The target is a dinitrogenase iron-molybdenum cofactor biosynthesis domain-containing protein from Campylobacterota.

Target sequence: MKLAFTTVDPAWESMMEARFGRTYYVLIFDEQSGQITIHDNREIVNQEHGAGPKMAKLMADLGVDVIITGNGPGENARAVLAQMNTVIYVGAGEMSVAEAYKAYQEGALEKF

Starting nanobody, numbered sequentially along the chain: EVQLVESGGGVVQPGGSLRLSCAASGFTISTSAMYWYRQAAGIERELIASINIRGRTNYADSVKGRFTISRDNSENTMYLQMNSLRAEDTGLYYCVKYSIRRSGPGTGTLTSHWGQGTLVTVSS

All the structures and binding outcomes here are computed, and none has been measured.

## Candidate 1: Y35S

We begin in the binder's CDR1, where Y35 rests against the target's E13, and shrink it to serine. Between Y35S and the starting design, our first baseline, the predicted binding advantage goes to the baseline by a wide margin.

The variant has no reliable pose on the target. Serine is probably too short to fill the space of the aromatic ring, and Y35 stays.

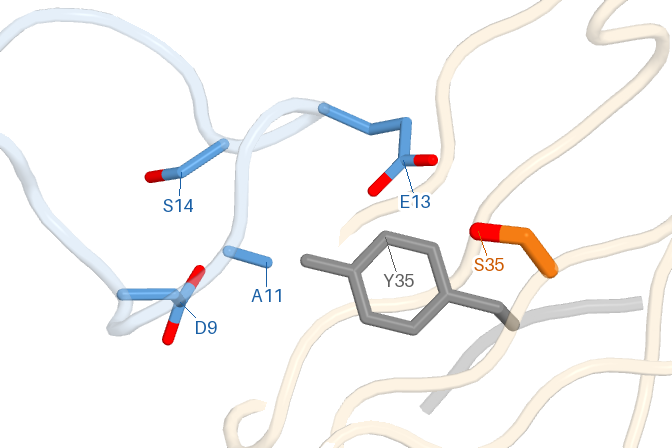
Y35S, with the old side chain in gray, the new one in orange, and target residues D9, A11, E13 and S14 in blue. Only one of the repeated predictions is pictured each time, with dashes for its possible hydrogen bonds; only those that persist from model to model count as bonds in the text.

## Candidate 2: I100V

In CDR3, I100 nestles against the target's P10, Y25 and I38, and valine trims it by one carbon. The binder with I100V is predicted to roughly match the baseline.

V100 loses Y25 but still reaches P10 and I38, which suggests that a slightly smaller hydrophobic group serves this patch adequately. We keep isoleucine.

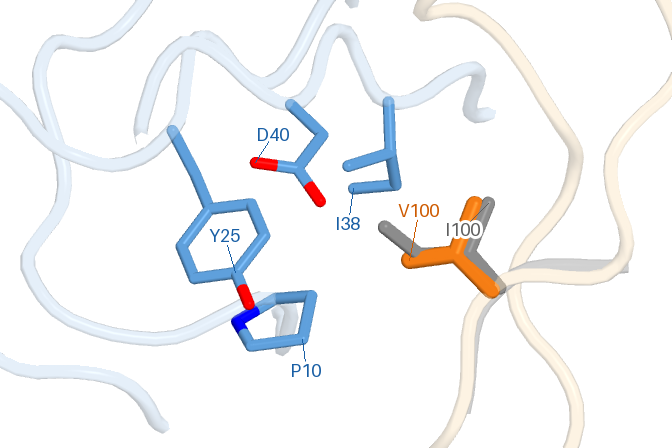
I100V beside target residues P10, Y25, I38 and D40.

## Candidate 3: G106N

Further along CDR3, G106 forms a hydrogen bond with the target's D40, backbone to backbone. Following its replacement with asparagine, the complex is predicted to be more stable.

N106 retains that bond and adds a backbone hydrogen bond to the target's H39. Since these are backbone contacts, the benefit may come from making the loop less flexible than glycine leaves it. G106N joins the baseline.

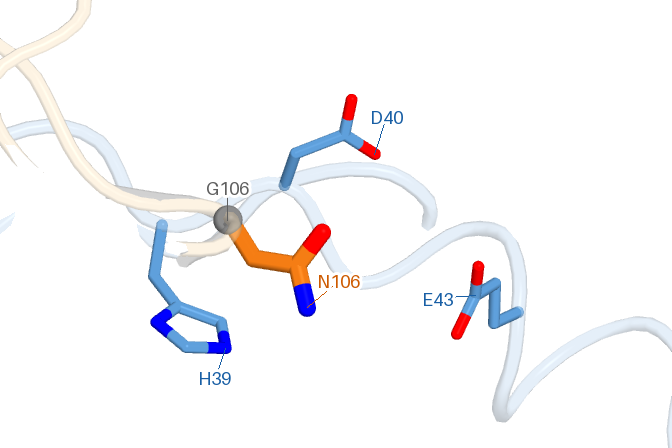
G106N with target residues H39, D40 and E43.

## Candidate 4: I53K

Now we put lysine at I53 in CDR2, which leans on the target's Y24 and makes a backbone hydrogen bond to its D9. Here I53K sharply lowers predicted binding.

No convincing bound arrangement emerges. A plausible reading is that the surface around Y24 suits a compact hydrophobic group, while a charged amine is costly to pull out of water. I53 remains.

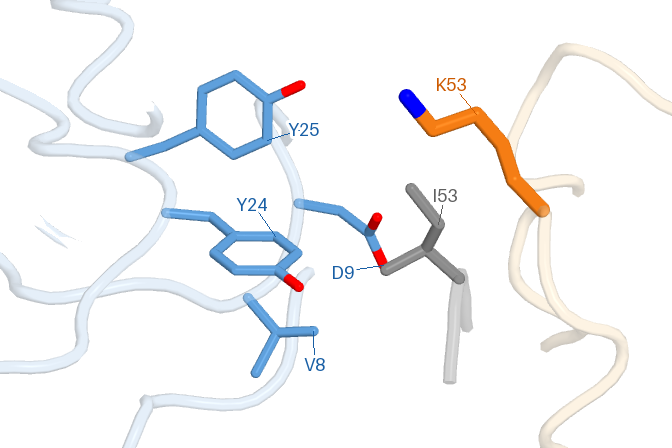
I53K near target residues V8, D9, Y24 and Y25.

## Candidate 5: N58R and L110M

This candidate carries two edits. N58 in CDR2, which touches the target's M15, becomes arginine, and L110 in CDR3, which touches the target's A11 and I36, becomes methionine. Relative to the baseline, the pair makes the modelled interaction stronger.

R58 still meets M15, and now forms a hydrogen bond to the backbone of the target's E94 and a salt bridge with its E99. M110 keeps A11 but gives up I36. Elsewhere, the binder's Y35 gains a hydrogen bond to the target's D9, and the binder's N52 and R56 close in on M15.

A long, positive side chain reaching an acidic patch is an attractive explanation, but we cannot divide the credit between edits made together. Both enter the baseline.

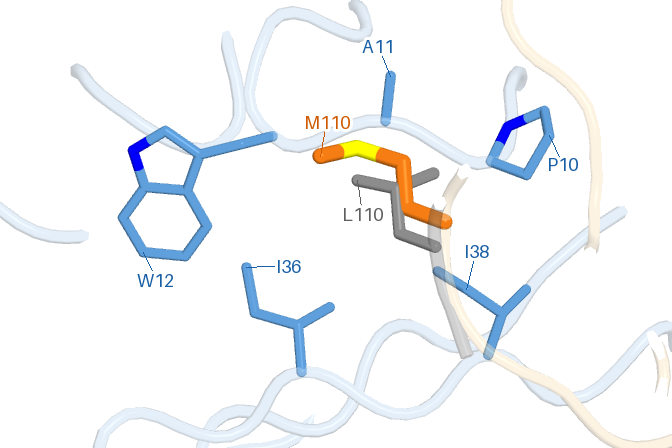
L110M among target residues P10, A11, W12, I36 and I38.

## Candidate 6: S50G and Y98R

S50 in CDR2, which only grazes the target's M15, becomes glycine, while Y98 in CDR3, which lies against the target's A11, becomes arginine. Set this pair against the baseline, and predicted binding heavily favors the baseline.

R98 keeps A11 and forms a salt bridge with the target's E13, while G50 has no lasting contact. The binder's Y37 gains a hydrogen bond to E13, and M110 reaches the target's I36. However, the binder's Y35 loses its bond to the target's D9, and N52 and R56 both leave M15. The new salt bridge apparently cannot pay for the wider rearrangement, though either edit could be responsible. Neither is kept.

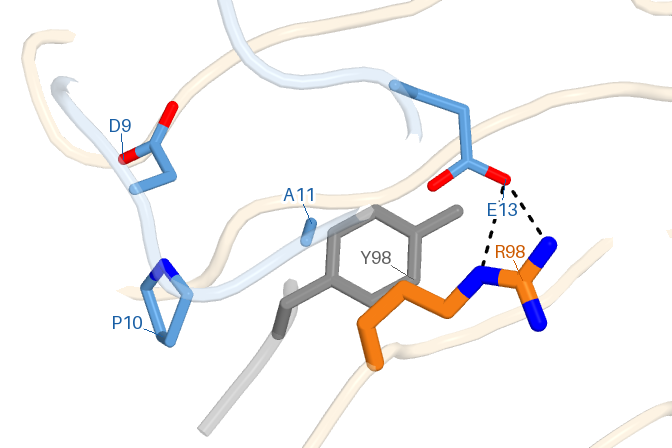
Y98R with target residues D9, P10, A11 and E13.

## Candidate 7: R56K

R56 in CDR2 lies along the target's M15 and E94, forming a salt bridge with the latter. The binder with lysine here is expected to perform about as well as the baseline.

K56 preserves the salt bridge and the M15 contact, although it no longer lies snugly against E94. A positive charge on a long side chain seems to be enough. R56 stays.

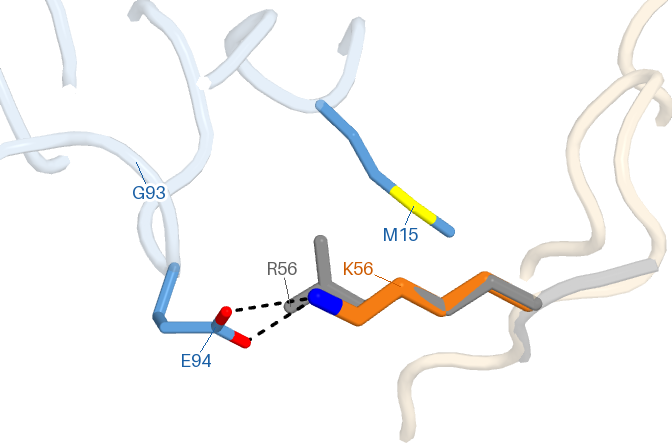
R56K beside target residues M15, G93 and E94.

## Candidate 8: G108F

Back in CDR3, the backbone of G108 hydrogen-bonds to the backbone of the target's I38. Following an edit to phenylalanine, the computed complex is far less stable.

The variant cannot be placed on the target with confidence. Where two backbones run this close, there may be no room for a side chain, or the loop may need a shape that glycine adopts most easily. We retain G108.

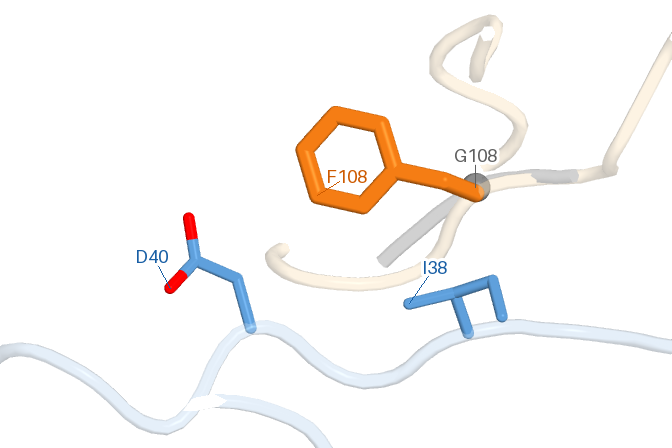
G108F near target residues I38 and D40.

## Candidate 9: N106S

We return to N106, whose contact in the current baseline is its backbone bond with the target's D40, and try serine. Relative to the baseline, N106S makes the predicted interaction neither appreciably stronger nor weaker.

S106 makes the same bond, consistent with a position where the backbone matters more than the particular side chain. Asparagine remains.

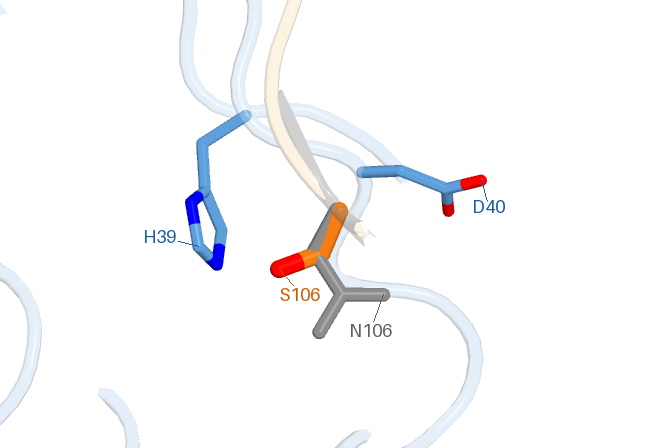
N106S with target residues H39 and D40.

## Candidate 10: T109I

T109 in CDR3 brushes the target's I36 and I38, and isoleucine makes it larger and more hydrophobic. Here T109I lowers predicted binding.

I109 only skims the target's Q35, I36 and T37. Its neighbor M110 gains a backbone pairing with I36 and contacts with I36 and I38. Meanwhile, the binder's Y35 loses its bond to the target's D9, and its N52 and R56 lose the target's M15. Drawing one edge of the interface closer may loosen another, and we keep T109.

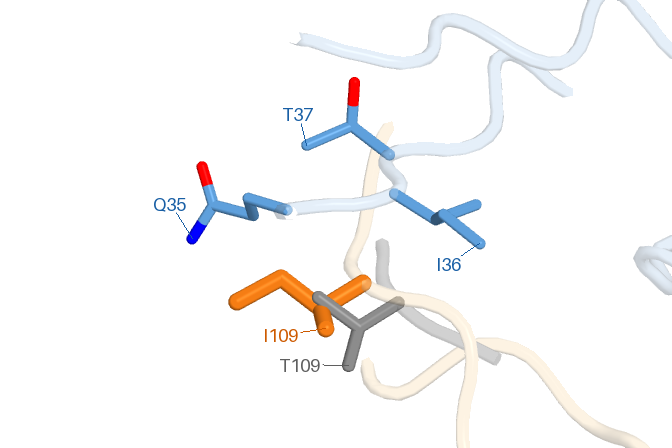
T109I alongside target residues Q35, I36 and T37.

## Candidate 11: A33R

A33 in CDR1 sits against the target's acidic D9, and arginine brings both positive charge and bulk. Between A33R and the baseline, the predicted binding advantage lies overwhelmingly with the baseline.

There is no trustworthy pose to inspect. Probably the space beside D9 is too tight for arginine, however complementary the charges. The edit is dropped.

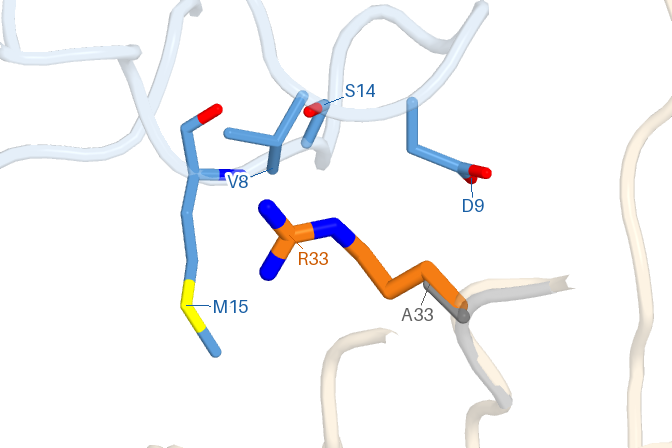
The A33R variant laid onto the earlier design's pose, with target residues V8, D9, S14 and M15.

## Candidate 12: A33G

At the same position, glycine removes the methyl group from the alanine that meets the target's D9. The binder with A33G is predicted to outbind the baseline.

G33 makes a backbone hydrogen bond to D9. Losing the methyl group likely lets the backbone approach more closely, and such a tight site would also explain the arginine result. A33G joins the baseline.

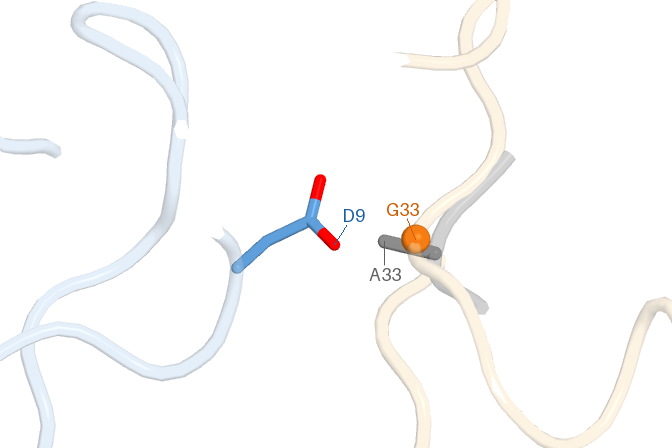
A33G next to target residue D9.

## Candidate 13: N106Y

The binder's N106, still paired with the backbone of the target's D40, now becomes tyrosine. Following N106Y, the modelled complex is about equally stable.

Y106 holds the backbone bond, and both touches and hydrogen-bonds to the target's E43. The binder's R56 also gains a bond to the backbone of the target's G93 and closer contact with E94. These additions bring no clear benefit, so asparagine, serine and tyrosine may all do essentially the same job of steadying the backbone. N106 stays.

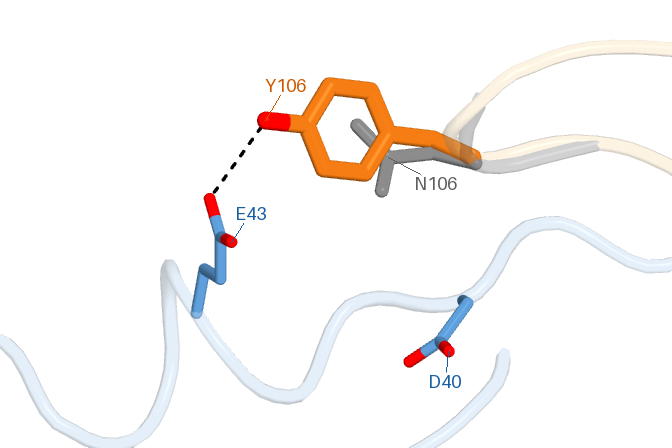
N106Y with target residues D40 and E43.

## Candidate 14: S99I

S99 in CDR3 makes only glancing contact with the target's P10, and it becomes isoleucine. Here S99I reduces computed binding.

I99 touches P10 just as lightly, so the contacts do not explain the result. We keep serine.

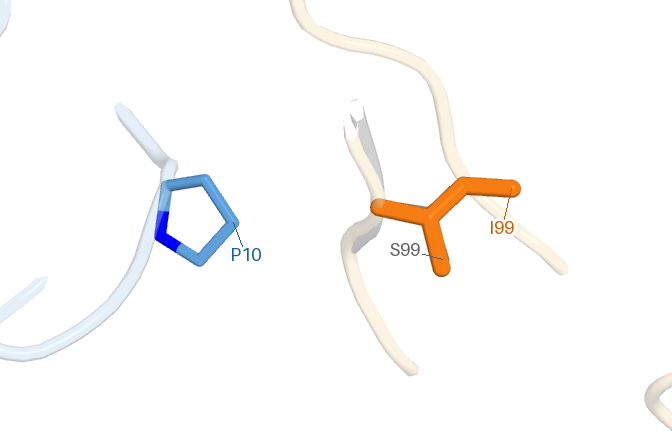
S99I beside target residue P10.

## Candidate 15: R102K

R102 in CDR3 forms a salt bridge with the target's D40, but also sits near the positive charge of the target's R42. Relative to the baseline, lysine here leaves the predicted interaction at about the same strength.

K102 makes no persistent contact with the target. Losing an attraction and a repulsion together may roughly cancel out. R102 remains.

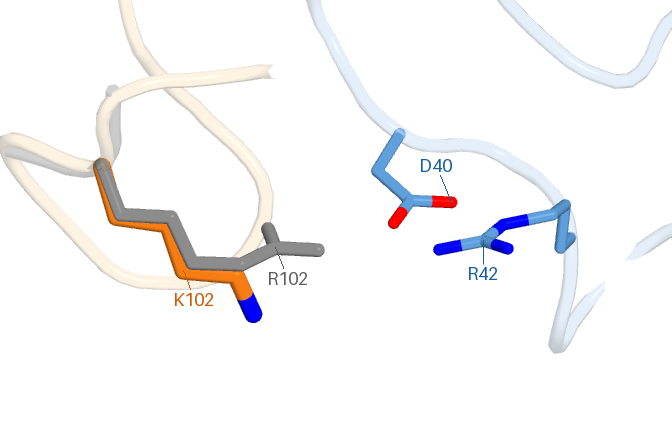
R102K near target residues D40 and R42.

## Candidate 16: G108V

We revisit the binder's G108, paired with the backbone of the target's I38, this time with valine. Set G108V against the baseline, and the baseline has a large advantage in predicted binding.

V108 touches I38, but the backbone bond is gone. The binder's N106 also loses its backbone bond with the target's D40, and R102 leaves both D40 and the target's R42. As with phenylalanine, added bulk seems to disturb this whole stretch of CDR3. G108 stays.

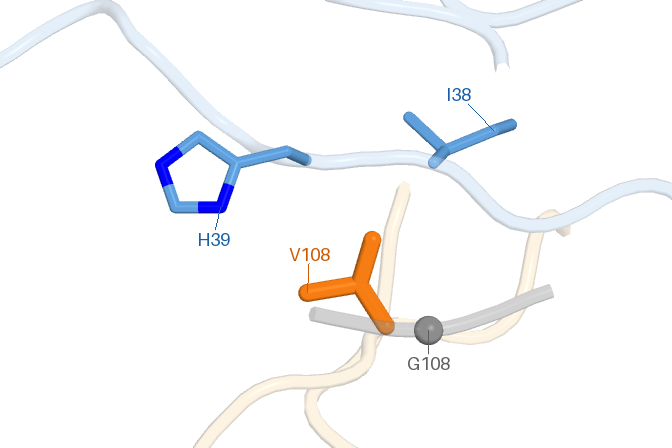
G108V with target residues I38 and H39.

## The overall result

The best design of the series carries A33G, N58R, G106N and L110M. It is predicted to bind far better than the start, and its interface is modelled with confidence.

Final sequence: EVQLVESGGGVVQPGGSLRLSCAASGFTISTSGMYWYRQAAGIERELIASINIRGRTRYADSVKGRFTISRDNSENTMYLQMNSLRAEDTGLYYCVKYSIRRSGPNTGTMTSHWGQGTLVTVSS

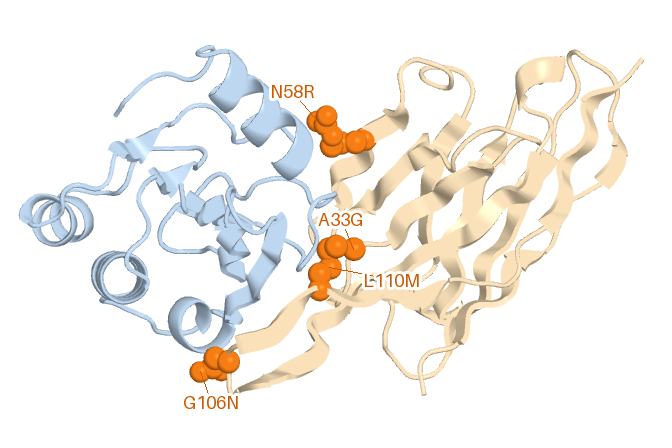
The whole final complex, with the target in pale blue, the binder in pale orange, and the side chains that differ from the start as orange spheres.

So what does this target want from a binder? The predictions favor close backbone approaches, with glycine at binder position 33 against the target's D9 and at 108 against its I38. At binder position 106, which pairs with the target's D40, asparagine does better than glycine, and serine or tyrosine does about as well as asparagine.

Around these bonds, they favor aromatic and hydrophobic side chains. The binder's Y35 and Y98 cover the target loop from D9 to E13, and I53 meets the target's V8 and Y24. Isoleucine or valine at binder position 100 fits the target's P10 and I38.

Facing the target's acidic E17, E94 and E99, the preferred design has a positive CDR2: R54, arginine or lysine at 56, and R58. Bear in mind that R54 is never varied, that R58 is supported only together with M110, and that Y98 is changed only together with S50.

The predictions argue against bulk at binder positions 33 and 108, serine at 35, lysine at 53, and isoleucine at 99 or 109. They also discourage gaining a local contact at the cost of the binder's hold on the target's D9 and M15.